# Side-chain changes in a nanobody modelled against a bacterial CRISPR-associated protein

Target, a bacterial CRISPR-associated protein: MVRQVYSEMERCHSNKNTTWFVTRHAGAQEWAFDEGLKVDQVVDHLDTDEVKKGDIVIGSLPVNMVASLNEKGVRYFHLILQIPREMRGKHLSADRMRSFGARIEEYVVVKRTKKIVDNDINENFAR

Starting nanobody binder, numbered sequentially: QVQLVESGGGLVQAGGTLKLSCAASGSTSSINIMAWYRQAPGKQRELVASISIIGRTDYADSVKGRFTISKDNAENTLYLRMNSLKPEDTAVYYCKARVSTRGGRYDYWGQGTQVTVSS

Structure prediction before any mutation:
Amino acid sequence: MVRQVYSEMERCHSNKNTTWFVTRHAGAQEWAFDEGLKVDQVVDHLDTDEVKKGDIVIGSLPVNMVASLNEKGVRYFHLILQIPREMRGKHLSADRMRSFGARIEEYVVVKRTKKIVDNDINENFAR
Amino acid sequence: QVQLVESGGGLVQAGGTLKLSCAASGSTSSINIMAWYRQAPGKQRELVASISIIGRTDYADSVKGRFTISKDNAENTLYLRMNSLKPEDTAVYYCKARVSTRGGRYDYWGQGTQVTVSS
Repeated sequence: MVRQVYSEMERCHSNKNTTWFVTRHAGAQEWAFDEGLKVDQVVDHLDTDEVKKGDIVIGSLPVNMVASLNEKGVRYFHLILQIPREMRGKHLSADRMRSFGARIEEYVVVKRTKKIVDNDINENFAR
Repeated sequence: QVQLVESGGGLVQAGGTLKLSCAASGSTSSINIMAWYRQAPGKQRELVASISIIGRTDYADSVKGRFTISKDNAENTLYLRMNSLKPEDTAVYYCKARVSTRGGRYDYWGQGTQVTVSS
């Protein structure tokens, strides 16, 4: 009984959200572990229907997908790598990811929405 | 370069509460993970709690449910709230930051702050 209560409390205090690492790099899981990032899922393709509000996504996603994720309350961290031309398209080991300066930075992308107002018509005319 | 300055240590009776702070300055945007370590006399330095840039936390089993790590990103300050303190929590507590750059990974340490829990 007490053990079950502590397990449920620990589960309630644990992160309910999923951290996704979207990458095709073979060394990604080892790299993330070494960096202390606590990634839950490493996938080579993100199914956005499985991503929930409060989740975290790490990857190199197109800006329109990042904007959509941000709108649904998903935090996005961009994987930054300085990949030499001869290594482009290859699946990197954790050692190569480190040597190419792998790091993450958080971004918010907002899609611009145009409104149709009288001022917009005048602004276009002045061009 | 990152500089770390701990504060908030002191003497407290068993069952008491303390809150440690670690102010980070310098190139703090490159910090991937911050952590609290502790070293009791005659023992090796041990991990107490960590928090990553994405906000994921981890705790040593001996402090789970009693200690809470958190970070104020606006102030670049790491915290450790310690509740239900025990004499075995007596140690020097150190703040650590790990920075990842193109030149490699670097660990930075604070000077430490003494926590003493009397029975």

Every structure and binding outcome described here was predicted by computation, and none was measured.

## The binder's CDR loops

The first mutant carried I54->Y in CDR2. The starting design had no reliable placement on the target, so I54 had no assignable contacts. Against the start, the variant was predicted to bind more weakly. It also lacked a reliable placement, leaving no structural explanation, and the start remained the running best.

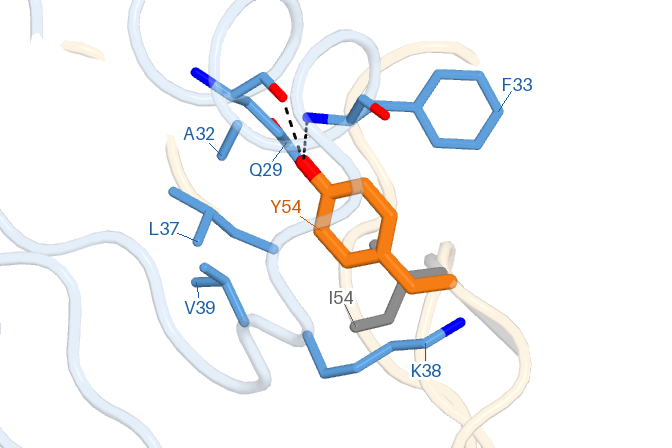
I54->Y near target F33, L37 and K38, with the old binder laid onto the new pose, the old side chain gray, the new one orange and target residues blue. Each close-up shows one of several predicted models, with close polar atoms joined by dashes; the description keeps to bonds found in a majority of the models.

The next mutant combined R56->H in CDR2 with T101->G in CDR3, neither position having defined contacts. Our model estimated that the pair boosted binding, and both changes were carried forward. The binder now had a credible pose, with H56 against target K38 and binder G101 grazing target R98 and G101. Removing a positive charge near a lysine may have helped, but the two changes were not separated.

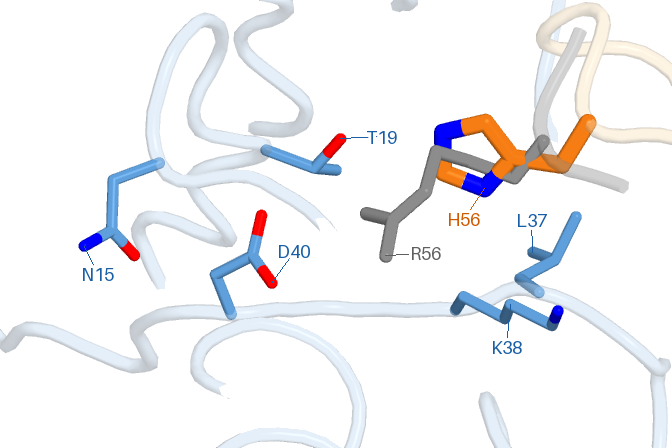
R56->H with target T19, L37, K38 and D40.

S29->Y enlarged a CDR1 residue that lightly touched target I104 and E105. The mutant was likely on par with the running best and was not kept. The tyrosine lay against target R103, a contact that apparently added little.

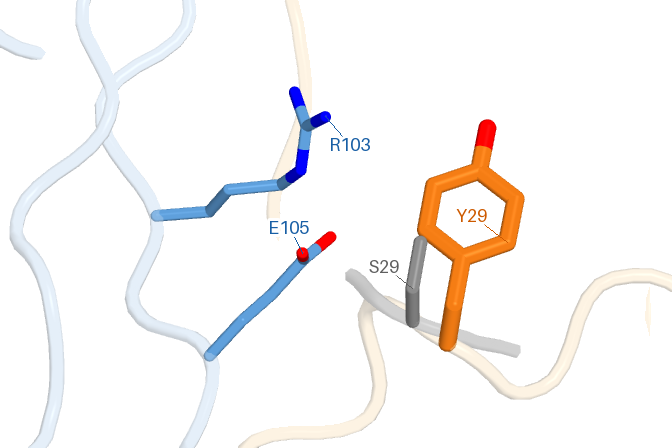
S29->Y with target R103 and E105.

## CDR1, CDR3 and the region around target E35

N32->R and G103->N were made together. Binder N32 had hydrogen-bonded to target E35, while binder G103 had brushed target R98 and S99. Predicted affinity was severely compromised, and the pair was dropped. No dependable pose remained. An arginine might have been repelled by nearby target R103, or the loop might have needed glycine's flexibility.

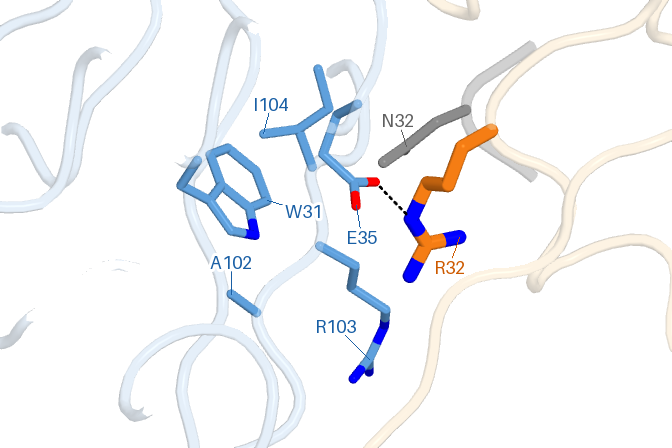
N32->R with target W31, E35, R103 and I104.

R98->K altered a binder CDR3 residue that had only marginal contact with target D34. The variant and the running best were predicted to bind about equally, and the arginine stayed. Lysine preserved both the charge and the marginal contact, which may explain the tie. Binder R105 gained a salt bridge to target E35 without evident benefit.

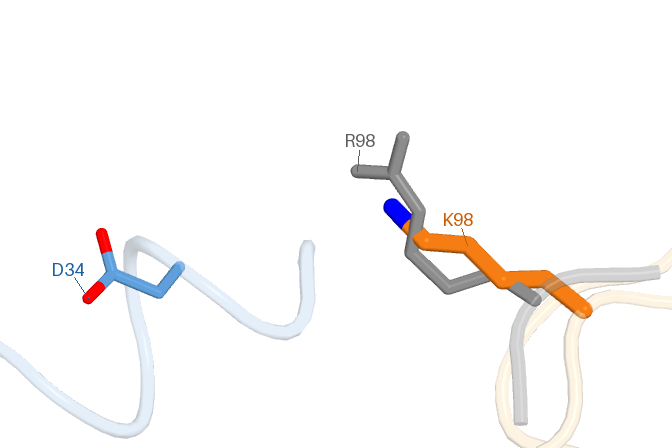
R98->K with target D34.

N32->Q lengthened the binder amide that hydrogen-bonded to target E35. The model estimated that this strengthened binding, and the mutant became the running best. Q32 rested on target R103 and hydrogen-bonded to the backbone of target I104, suggesting that one extra methylene brought a better partner within reach. Elsewhere, binder I54 settled on target L37, the binder T57 backbone bonded to target K38, and binder R105 formed a salt bridge with target E35.

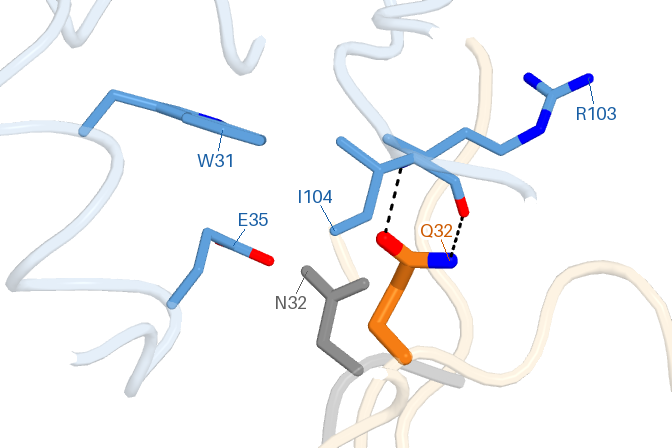
N32->Q with target W31, E35, R103 and I104.

## CDR2 and its neighboring loops

S29->F and I53->Y introduced two aromatic rings. Binder S29 had skimmed target E105, and I53 had packed against target I104. This mutant was likely a poorer binder than the running best and was set aside. F29 still only skimmed E105, whereas Y53 covered target F77, I104 and E105 and hydrogen-bonded to the E106 backbone. Binder I54 and H56 also gained contacts, so the broader interface did not account for the decline.

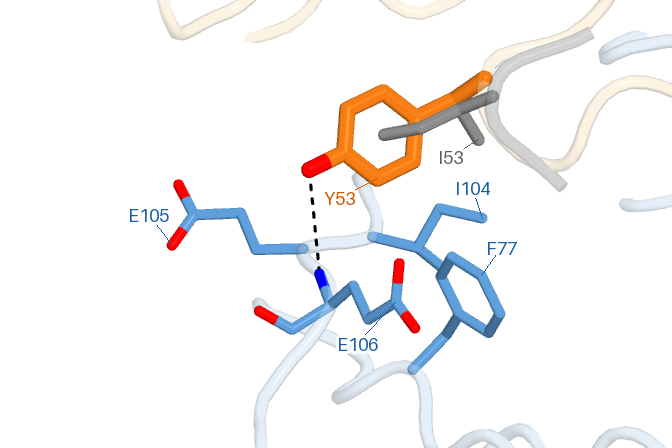
I53->Y with target F77, I104, E105 and E106.

H56->V was paired with S100->Q. Binder H56 had leaned on target K38, and S100 had hydrogen-bonded to target E35. Modelled affinity fell, and neither change was retained. V56 still met K38, but Q100 lay against target G101 and R103 without the E35 bond. The binder T57 backbone bond to K38 disappeared, as did packing of binder R105 on target R98. These losses plausibly outweighed the new contacts.

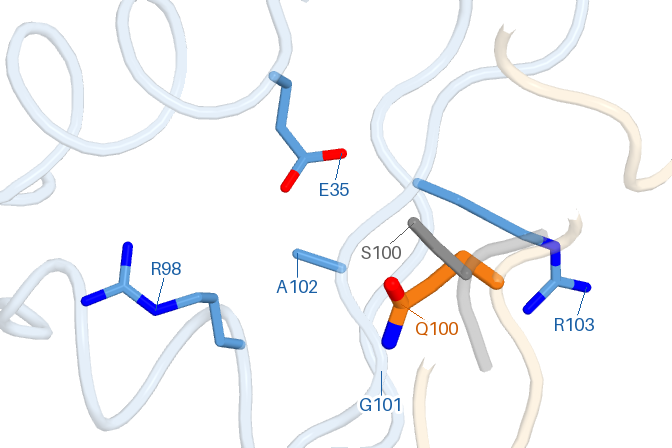
S100->Q with target E35, R98, G101 and R103.

I54->A came with G104->L. Binder I54 had sat on target L37, I56 and F77, while G104 had only grazed target R98. Compared with the running best, the variant was predicted to bind far more weakly, and it was discarded. The pose moved, and binder H56 picked up target T19 and L37. A54 made a backbone hydrogen bond to target R75 but kept only F77 of its hydrophobic partners, and L104 gained nothing. Lost nonpolar contact was a plausible cause, though replacing the glycine could also have contributed.

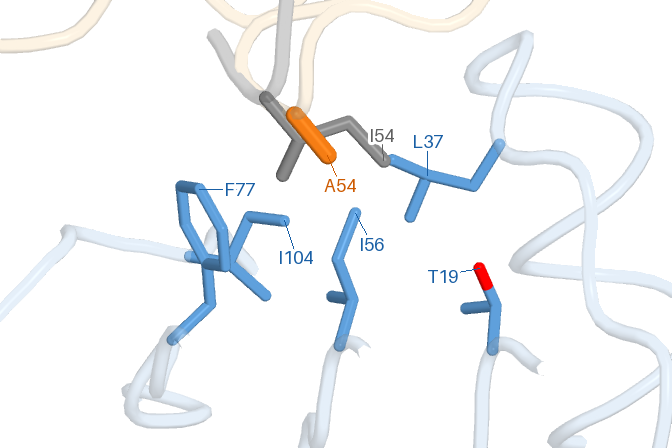
I54->A with target L37, I56, F77 and I104.

S100->Y and G101->Y changed adjacent CDR3 residues. The serine had hydrogen-bonded to target E35, and the glycine had lightly touched target R98, G101 and R103. Our model estimated that the pair sharply diminished binding, so the running best stood. The mutant could not be placed with confidence, perhaps because two large rings did not fit where the loop approached the target.

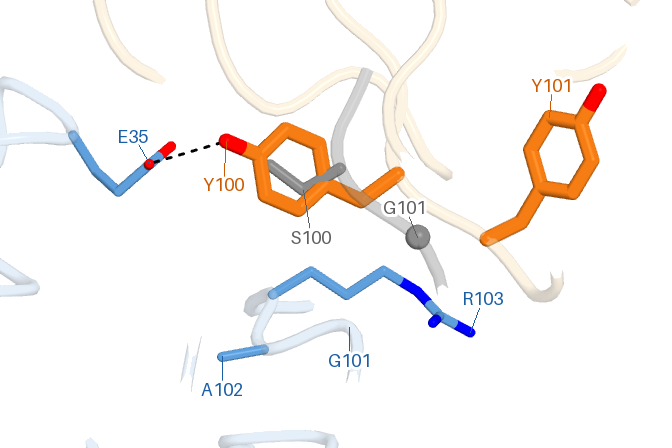
S100->Y and G101->Y with target E35, G101, A102 and R103.

I33->L in CDR1 was combined with H56->D. Binder I33 had no consistent target contact, and H56 lay against target K38. The mutant was likely a better binder than the running best, and both changes were adopted. L33 brushed target E35 and G36, while D56 packed on K38 and hydrogen-bonded to its backbone. Binder R98 gained a salt bridge to target E35 and a hydrogen bond to the target D34 backbone. An acid should suit the neighborhood of a lysine, although no salt bridge appeared there and neither change could be credited alone.

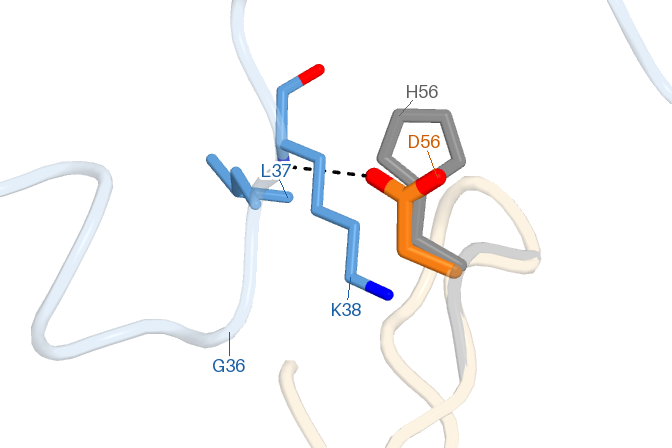
H56->D with target G36, L37 and K38, the old binder laid onto the new pose.

## Polar contacts from target D34 to K38

Q32->L was tested with D58->E. Binder Q32 had packed on target R103 and bonded to the I104 backbone, whereas D58 had no steady partner. Predicted affinity was compromised, and the pair was rejected. L32 touched target E35 and R103 but could not hydrogen-bond through its side chain, and binder R98 lost its E35 salt bridge. These losses seemed to outweigh a salt bridge from E58 to target K38 and new CDR3 hydrogen bonds to the backbone of target D34, S99 and A102.

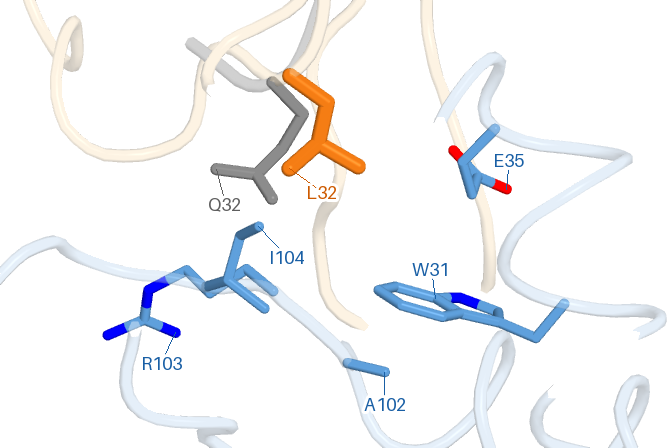
Q32->L with target W31, E35, R103 and I104.

R98->L replaced the binder arginine that engaged target E35 and the D34 backbone. The variant was expected to bind less tightly than the running best and was not kept. Leucine scarcely reached E35, and the pose shifted, bringing binder K64 into a salt bridge with target E10. Together with the earlier lysine result, this suggested that the acidic site preferred a positive side chain.

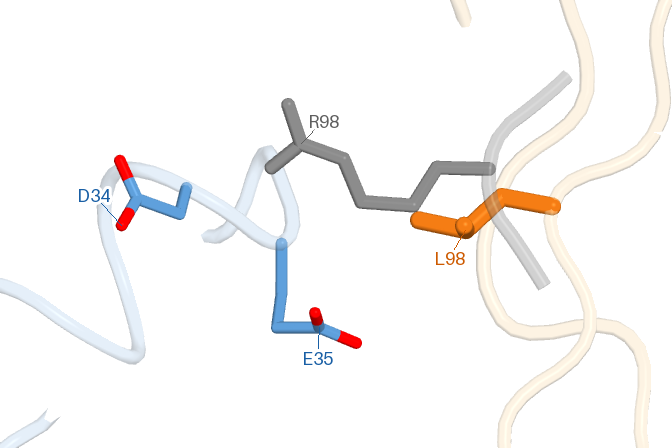
R98->L with target D34 and E35.

S52->G removed a small CDR2 side chain that rested on target G36. The model estimated a large loss of binding, and the serine stayed. G52 had no stable target contact, and the salt bridge from binder R98 to target E35 was lost. Serine may have provided a close fit against G36 while keeping the loop less flexible than glycine would.

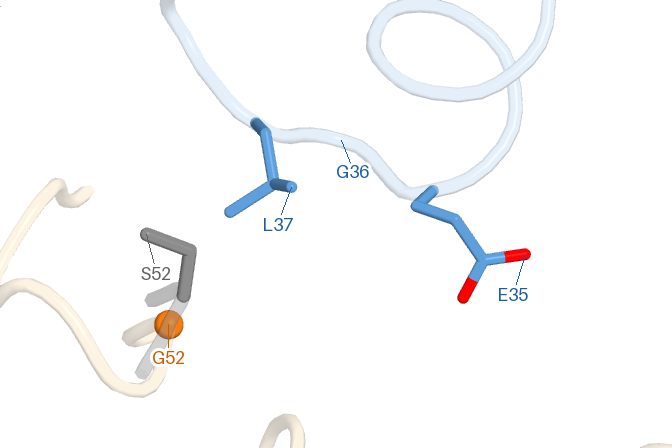
S52->G with target E35, G36 and L37.

## The hydrophobic patch and the adjoining CDR3 contacts

I54->L swapped isomers at the binder position contacting target L37, I56 and F77. The mutant was likely a poorer binder than the running best and was dropped. Leucine kept those partners and added target I58 and I104, but binder R98 again lost its E35 salt bridge. The different branching may have seated the binder less favorably.

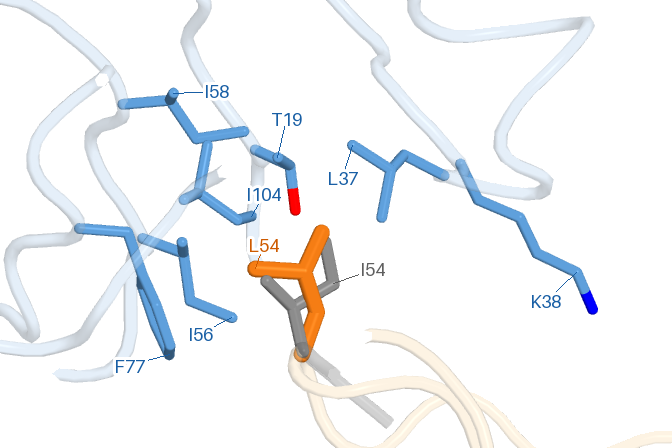
I54->L with target L37, I56, I58, F77 and I104.

S52->I was combined with I54->V. Binder S52 had contacted target G36, and I54 target L37, I56 and F77. Computed affinity declined, and both original residues were retained. I52 lay on L37, while V54 kept L37 and F77, lost I56 and made a backbone bond to target R75. CDR3 gained hydrogen bonds to the target backbone, but binder D56 and T57 lost their hold on target K38. The altered side-chain sizes may have displaced CDR2.

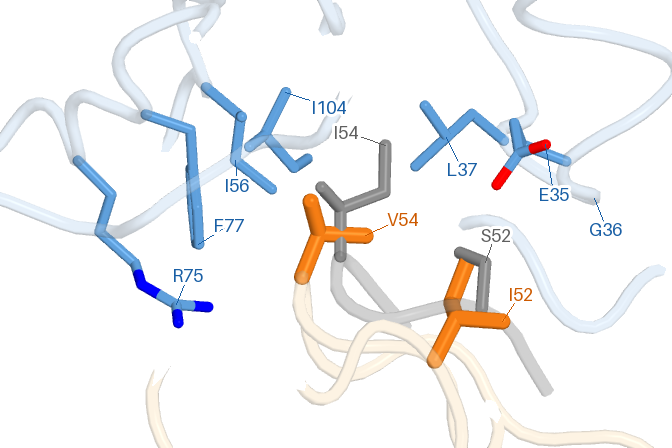
S52->I and I54->V with target G36, L37, I56, R75 and F77.

S100->F and G104->Y enlarged two CDR3 residues. Binder S100 now only skimmed target E35 and G101 to R103, and binder G104 skimmed target R98. The variant was predicted to bind much more weakly than the running best and was discarded. F100 pressed against the charged E35, Y104 found no steady partner, and binder R105 no longer packed on target R98. The bulky rings may have distorted the loop.

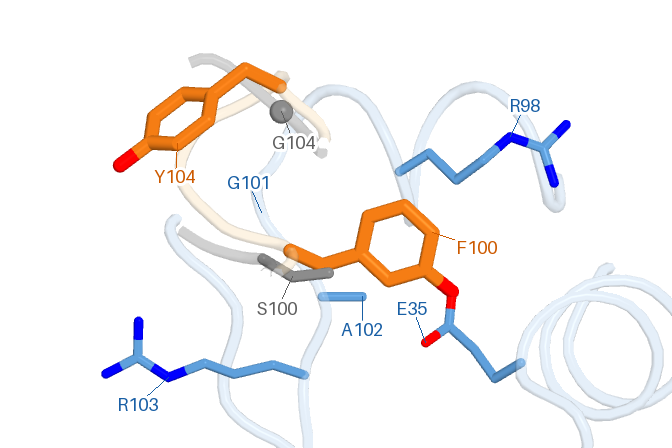
S100->F and G104->Y with target E35, R98, G101 and R103.

I53->L changed the binder residue resting on target I104. Our model estimated that it diminished binding, and it was not adopted. Leucine kept I104 and added target F77, so the contacts did not explain the result.

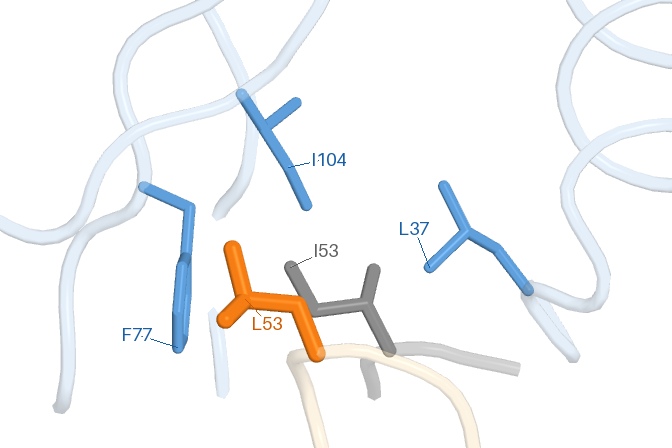
I53->L with target L37, F77 and I104.

## The resulting interface

The best design overall was the I33->L, H56->D mutant, which differed from the start by N32->Q, I33->L, R56->D and T101->G. It was predicted to bind far better than the start, with moderate confidence in its interface.

Final binder: QVQLVESGGGLVQAGGTLKLSCAASGSTSSIQLMAWYRQAPGKQRELVASISIIGDTDYADSVKGRFTISKDNAENTLYLRMNSLKPEDTAVYYCKARVSGRGGRYDYWGQGTQVTVSS

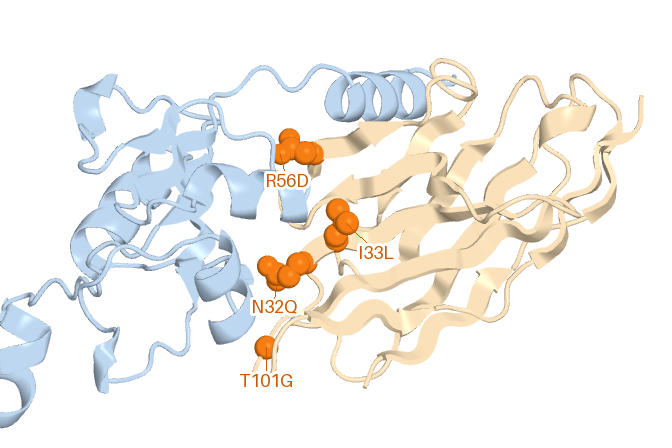
The whole final complex, with the target pale blue, the binder pale orange and side chains that differ from the start as orange spheres.

On the target's hydrophobic surface, the predictions favored isoleucine at binder 53, against target I104, and at binder 54, against target L37, I56 and F77. Even leucine fared worse at either position, despite touching more residues. Next to them, a small serine at binder 52 suited target G36.

The favored polar contacts were a neutral glutamine at binder 32, reaching target R103 and the I104 backbone, and an aspartate at binder 56, which engaged target K38 together with the T57 backbone. Positive side chains at binder 98 and 105 paired with target E35, with binder R98 also bonding to the D34 backbone.

The predictions favored keeping binder 100, 101, 103 and 104 small, although enlargements there were tested only in pairs. They argued against bulky rings in that loop, glycine at 52 and leucine at 98, and against adding contacts at the expense of the bonds to target E35 and K38.